A phenylalanine on a β-strand of the target, a DUF4286 domain-containing protein, offers its aromatic ring to a binder. The site around it combines neighbouring strands, a helix and loops rich in polar side chains. A 92-residue minibinder meets this surface with its second and third helices.

Target sequence: MLIYNITTHIETQIESEWVEWMRQTYIPLMFATGKFRGATFTKVVQEAHIEGKSYSVQYTTPNKATLESFLAEDAPRLELEAQNKFGNQALSFATELELIGQAQIKEA

Starting binder: NLLSAAEYRRRFESARRYFEEQAKRKGLSEQAESVIEFSLKFIAKALRVIAEAGPAADSEEYLRDFAFSDFFVEGFRRQYEERYLRPYLAAQ

Folding the sequences together gives this model.
Amino acid sequence: MLIYNITTHIETQIESEWVEWMRQTYIPLMFATGKFRGATFTKVVQEAHIEGKSYSVQYTTPNKATLESFLAEDAPRLELEAQNKFGNQALSFATELELIGQAQIKEA
Amino acid sequence: NLLSAAEYRRRFESARRYFEEQAKRKGLSEQAESVIEFSLKFIAKALRVIAEAGPAADSEEYLRDFAFSDFFVEGFRRQYEERYLRPYLAAQ
């Protein structure tokens, strides 16, 4: 199991529109590829002295082969969609993570 | 581990020089030019924060933010190199 983590830095003035577009359009397009099984969408809250806002989406994919297929077949079009919508007001980069394990507290 | 503010400034200045040199390349895609422009704007903002913080730039709160900015700059550079620079050079 791999996590395709996308970190995005955005200009503050587009935050509301960008977050709505991520939830309503971009993340659904990522799922429509059939290559991701989940997404965790988070905001970075520890950046008091950084202009702009930072976000992460962690997309879960089954294995390296599926991710390589996404990168070859789908990623260029999806990256172009984002650039067409927001131009140079947002920039993303990817980090590939291996899921080593998960733990949960026991509920009372 | 956090570096000093002076060490972060040197890293941001080095990254600025890198992207300034990339901006001189002829025939880059519109996407590549956008990445360079965004990266240069981001680096300029980080350097401004260091300058405006003065002696406070070495406080733990500032250094954590500089470490985070440095992580973004490294990520932007890696993406630029992998997605745009390598194909551009291969087409030369």

All structures and outcomes here are computed predictions, and none has been confirmed by experiment. Each variant carries a mutation in the binder and is compared with the template, meaning the best design so far.

What does S39K, in helix 2, do to the complex? It brings a large predicted loss. The serine only grazes target L91, and with lysine the binder cannot be placed reliably, so there are no new contacts to read. A long, charged side chain may be hard to accommodate beside that hydrophobic leucine. The starting design remains the template.

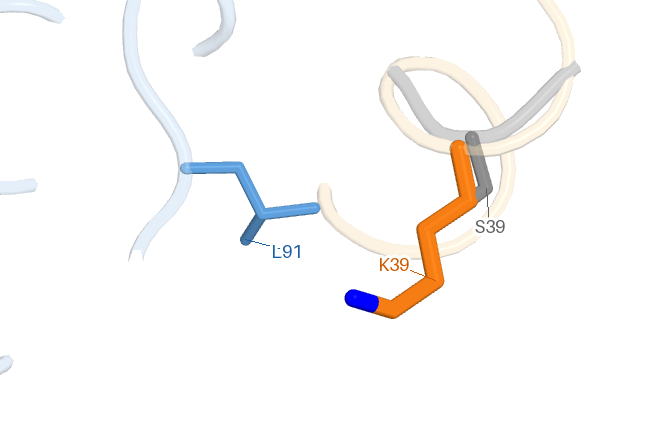
S39K is overlaid on the template's pose near target L91, with the old side chain gray, the new one orange and target residues blue. Each close-up shows one of several predicted models, with close polar atoms joined by dashes; some don't hold up in repeat predictions, and the text doesn't count them.

How does F72W fare in helix 3? The variant ranks far worse and is set aside. The phenylalanine rests against target T7, S54 and F93, the ring introduced above. Tryptophan keeps those partners, reaches T8 and H9, and forms a hydrogen bond to S54. Extra contacts need not mean a better fit: the larger ring may crowd this stretch of the target's strands.

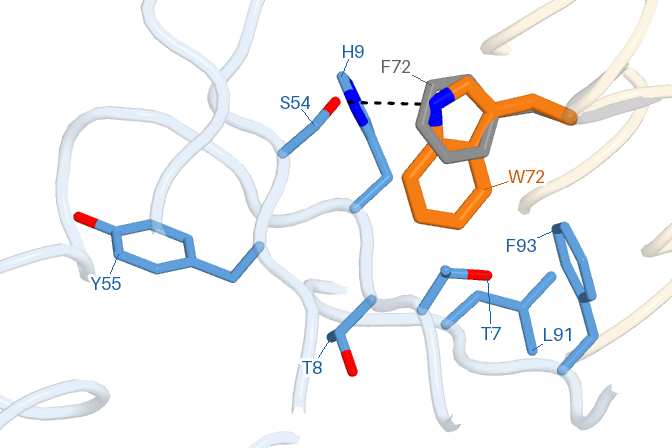
F72W is shown among target T7, T8, H9, S54 and F93.

What follows from F38V, in helix 2? A predicted loss, so the template stands. The phenylalanine lies against target H9 and the run from N88 to L91, whereas valine reaches only N88 and L91. Elsewhere, a hydrogen bond to target H49 passes from binder E61 to D65. Valine may give up the ring's packing without offering anything in return.

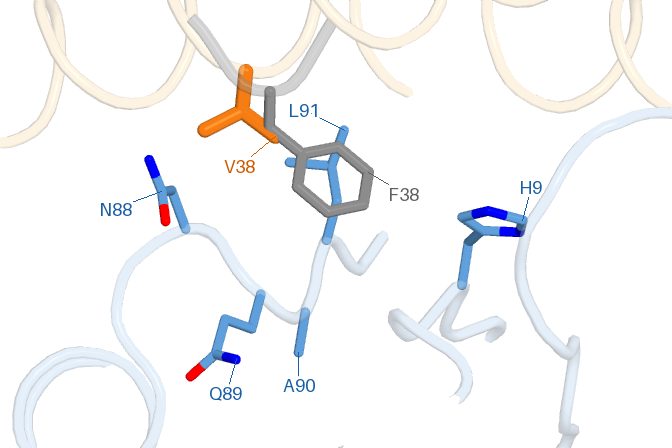
F38V appears beside target H9, N88, Q89, A90 and L91.

What happens with G75Y, in helix 3? This mutation is predicted to destabilize the complex greatly and is dropped. Glycine makes only glancing contact with target F93, and the tyrosine variant has no dependable modelled arrangement. Having no side chain probably lets the helix approach the strand closely, leaving little room for a ring.

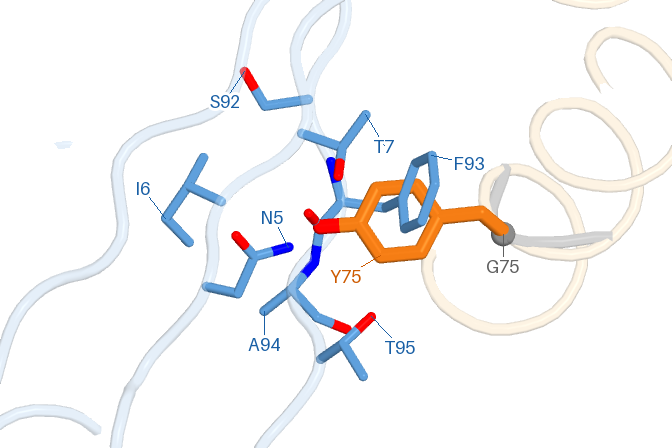
G75Y is overlaid on the template's pose near target T7, S92, F93 and A94.

And G75L, at the same position? It too ranks far worse, and glycine stays. Where glycine sits lightly against target F93, leucine leaves the binder's placement uncertain. An aliphatic and an aromatic replacement fare alike, which suggests that the obstacle is bulk.

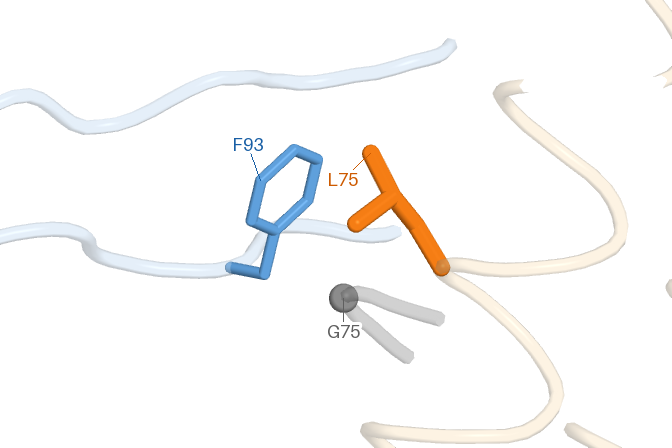
G75L is shown next to target F93.

How does the complex respond to D65Y, in helix 3? The result is a predicted loss, and the aspartate is retained. It nestles against target E47, H49 and I50 and accepts hydrogen bonds from the backbone of A48 and H49. Tyrosine keeps only the contact with I50. In addition, binder E61 comes close to the like-charged target E47, and binder R48 loses its salt bridge to target E51. A compact carboxylate seems better suited to holding this loop.

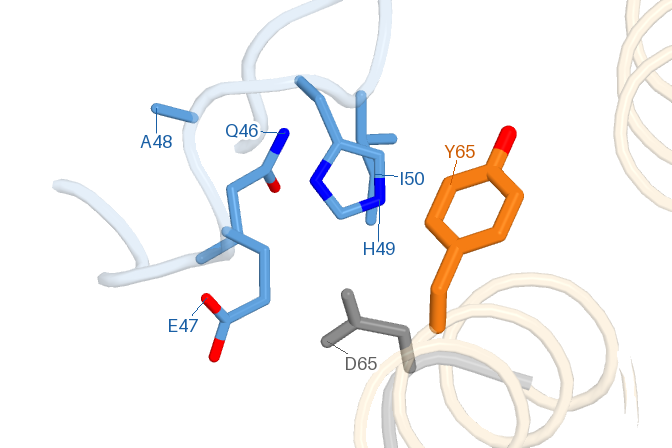
D65Y is drawn with the target loop from Q46 to I50.

What is the effect of R78P, further along helix 3? The predicted loss is large, and the template is unchanged. Arginine donates a hydrogen bond to the backbone of target A94, while the proline variant yields no trustworthy model of the complex. Proline cannot donate that bond and tends to disturb helices, so either effect could contribute.

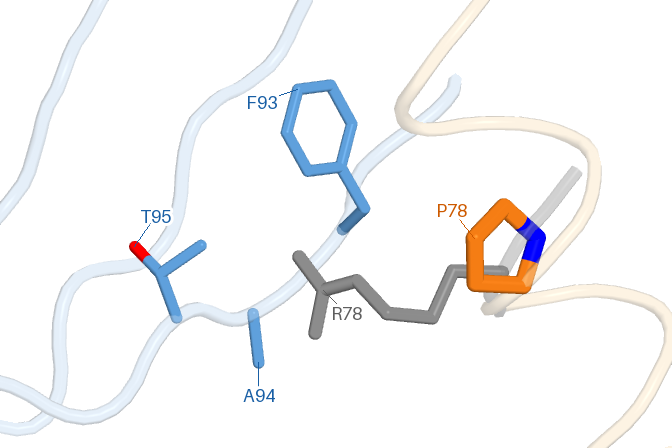
R78P appears alongside target F93, A94 and T95.

Where does R78W rank? Worse than the template, which keeps its arginine. Tryptophan just brushes target A94 and loses the hydrogen bond to its backbone, although binder K41 gains one to the backbone of target N88. Since tryptophan fits a helix more readily than proline, this result suggests that the arginine's own interaction matters.

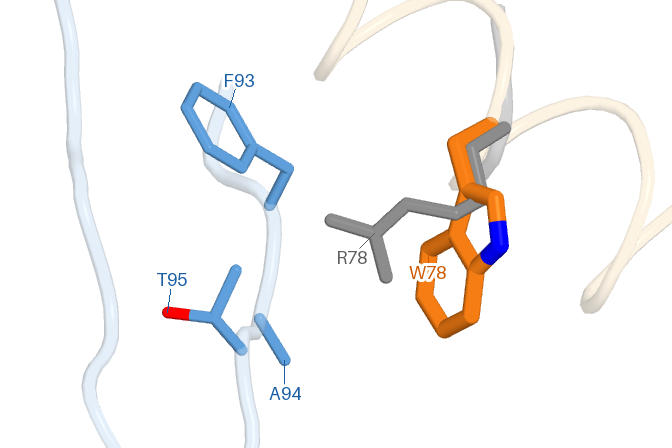
R78W is shown by the target strand bearing F93, A94 and T95.

Back in helix 2, what comes of F38E? It is predicted to destabilize the complex severely and is not kept. The phenylalanine covers target H9 and N88 through L91, but with glutamate no reliable arrangement emerges. One plausible cost is partly burying a negative charge near target A90 and L91.

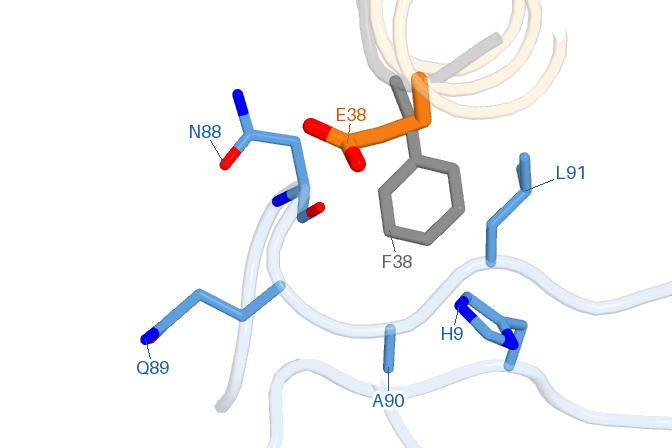
F38E is drawn with target H9 and residues N88 to L91.

How does V49N, late in helix 2, compare? It ranks about the same, so valine stays. Valine scarcely meets target H49, whereas asparagine forms a hydrogen bond to that residue's backbone. Meanwhile binder D65 loses its bond to the backbone of target A48. The gain and the loss on the same loop may cancel.

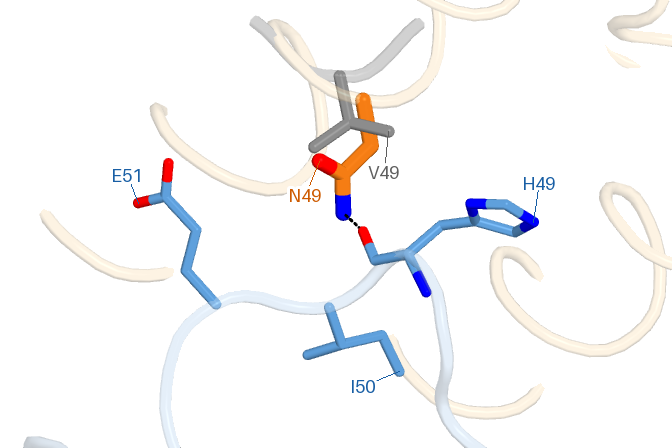
V49N appears near target H49, I50 and E51.

What does F38G do in helix 2? It gives a large predicted gain and becomes the template. The ring's broad packing disappears, leaving glycine in faint contact with target N88 and L91. Binder K41 gains a hydrogen bond to N88, and binder K45 trades packing against target E51 for a salt bridge and a bond to its backbone. The salt bridge from binder R48 to E51 is lost, as is packing between binder D65 and target E47.

Removing the side chain entirely may let the helix settle in a way that valine and glutamate do not allow. That is an inference, since the local contacts alone do not explain the gain and the outcomes do not simply follow size.

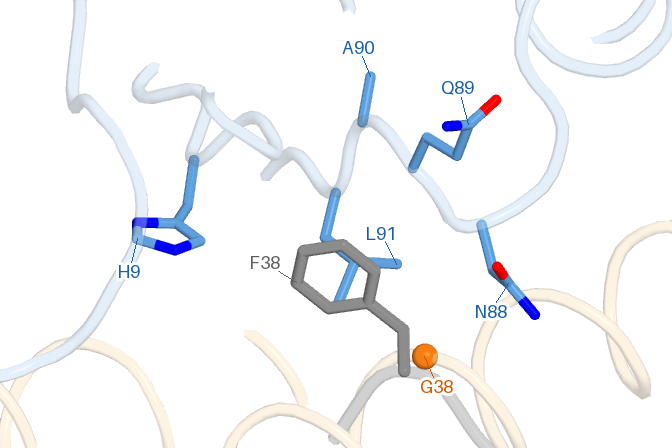
F38G is shown facing target H9, N88, Q89, A90 and L91.

With G38 in place, how does F72L fare in helix 3? It is predicted to stabilize the complex and is carried forward. In this template the phenylalanine touches target T7, H9, S54 and F93, of which leucine keeps H9 and F93. Other binder residues gain packing: F42 against target I50, F68 against S54 and F76 against H9. Some contacts go, including a hydrogen bond from binder R83 to target Y4. Taken with the tryptophan result, this suggests that less bulk here lets the neighbours fit more closely.

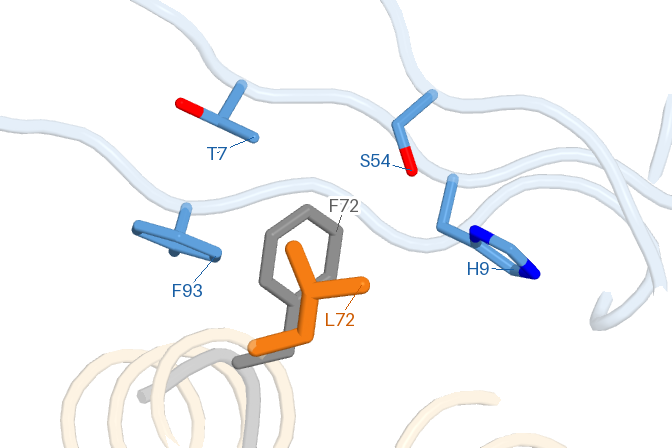
F72L is drawn among target T7, H9, S54 and F93.

What happens when helix 2 takes G38W? A large predicted loss follows, and glycine is kept. Tryptophan replaces the light touch on target N88 and L91 with packing across H9 and N88 through L91, much like the original phenylalanine. However, binder F76 loses contact with target H9, and binder Y84 loses its hydrogen bond to target E79. The ring may prop the helix away from its preferred position.

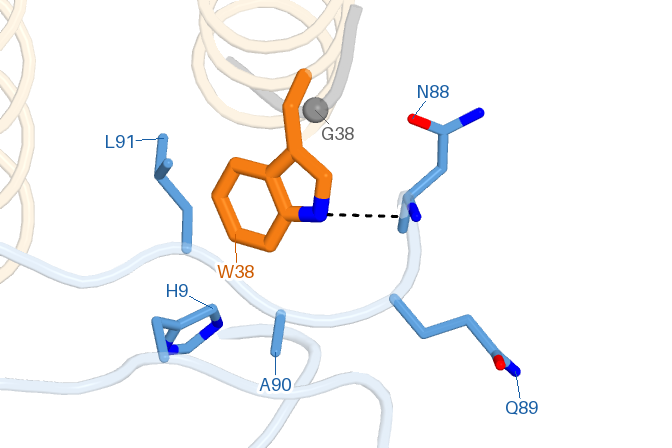
G38W appears beside target H9 and the stretch from N88 to L91.

What about Q31V, earlier in helix 2? The ranking is essentially unchanged, and the template keeps glutamine. Both side chains lie against Q83 on the target's helix, and valine also reaches target L80. That added hydrophobic contact brings no clear benefit, so this position appears to accept either chemistry.

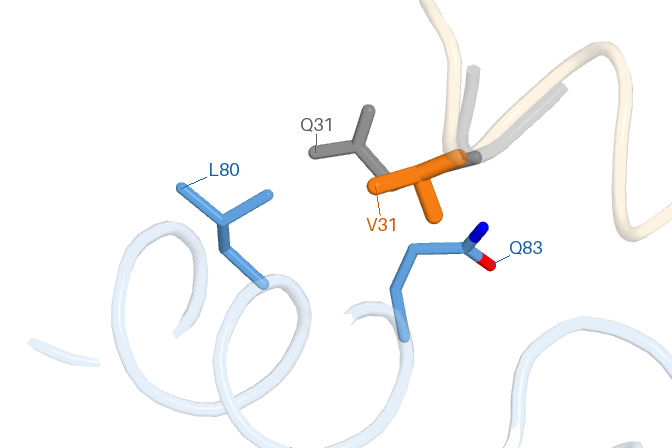
Q31V is shown with target L80 and Q83.

How does L72Q compare in helix 3? It comes out about level, leaving leucine in the template. Glutamine maintains the contact with target F93, gives up H9 and forms a hydrogen bond to S54. Binder D65 also gains a bond to the backbone of target I50, while binder F42 stops touching that residue. Polar contacts may offset lost packing, and size seems to matter more than hydrophobicity at this position.

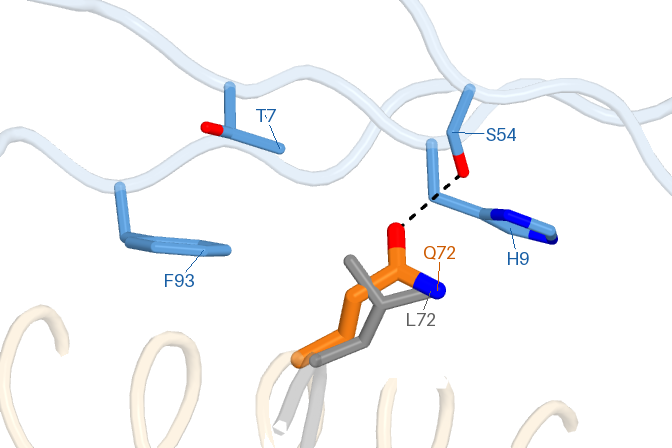
L72Q is drawn near target T7, H9, S54 and F93.

What results from F68N, also in helix 3? The variant ranks far worse and is set aside. Phenylalanine spans target V44, I50 and S54, and with asparagine the binder's position becomes uncertain. A short polar amide probably cannot replace a ring covering the hydrophobic valine and isoleucine.

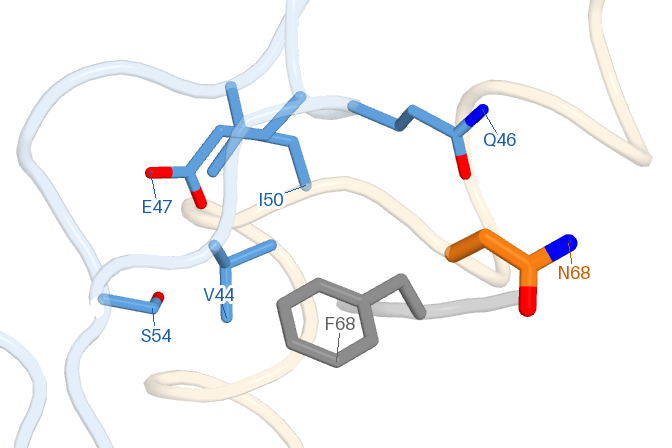
F68N is overlaid on the template's pose near target V44, I50 and S54.

The best design overall is F38G+F72L, which ranks far better than the start and has a confidently predicted interface.

Final binder: NLLSAAEYRRRFESARRYFEEQAKRKGLSEQAESVIEGSLKFIAKALRVIAEAGPAADSEEYLRDFAFSDFLVEGFRRQYEERYLRPYLAAQ

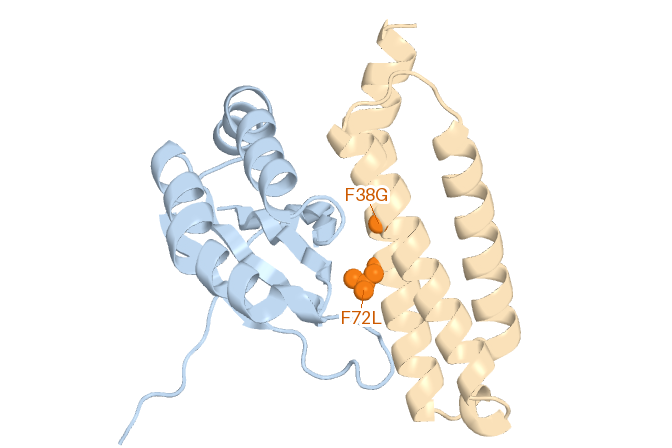
The whole final complex is shown with the target pale blue, the binder pale orange and the side chains that differ from the start as orange spheres.

For this target, the predictions favor hydrophobic coverage without excess bulk. Binder F71, L72 and F76 gather around target F93, while binder F42 covers target H9 and I50. An aromatic ring at binder position 68 is strongly preferred to asparagine against target V44 and I50. Position 72 does best with a medium-sized side chain, either leucine or glutamine, and glycine outranks every alternative tried at positions 38 and 75. The roles of F42, F71 and F76 rest on modelled contacts alone.

Around that core, the predictions favor polar side chains that reach the target's backbone: aspartate at binder position 65 for target A48 and H49, and arginine at 78 for target A94. Modelled salt bridges also pair binder K41, R48 and R83 with target E11, E51 and E79, respectively, although no variant tests them directly. Binder positions 31 and 49 tolerate the replacements tried. The choices to avoid are lysine at 39, bulky residues at 75, tryptophan at 72, tyrosine at 65, proline or tryptophan at 78, and aromatic rings, valine or glutamate at 38.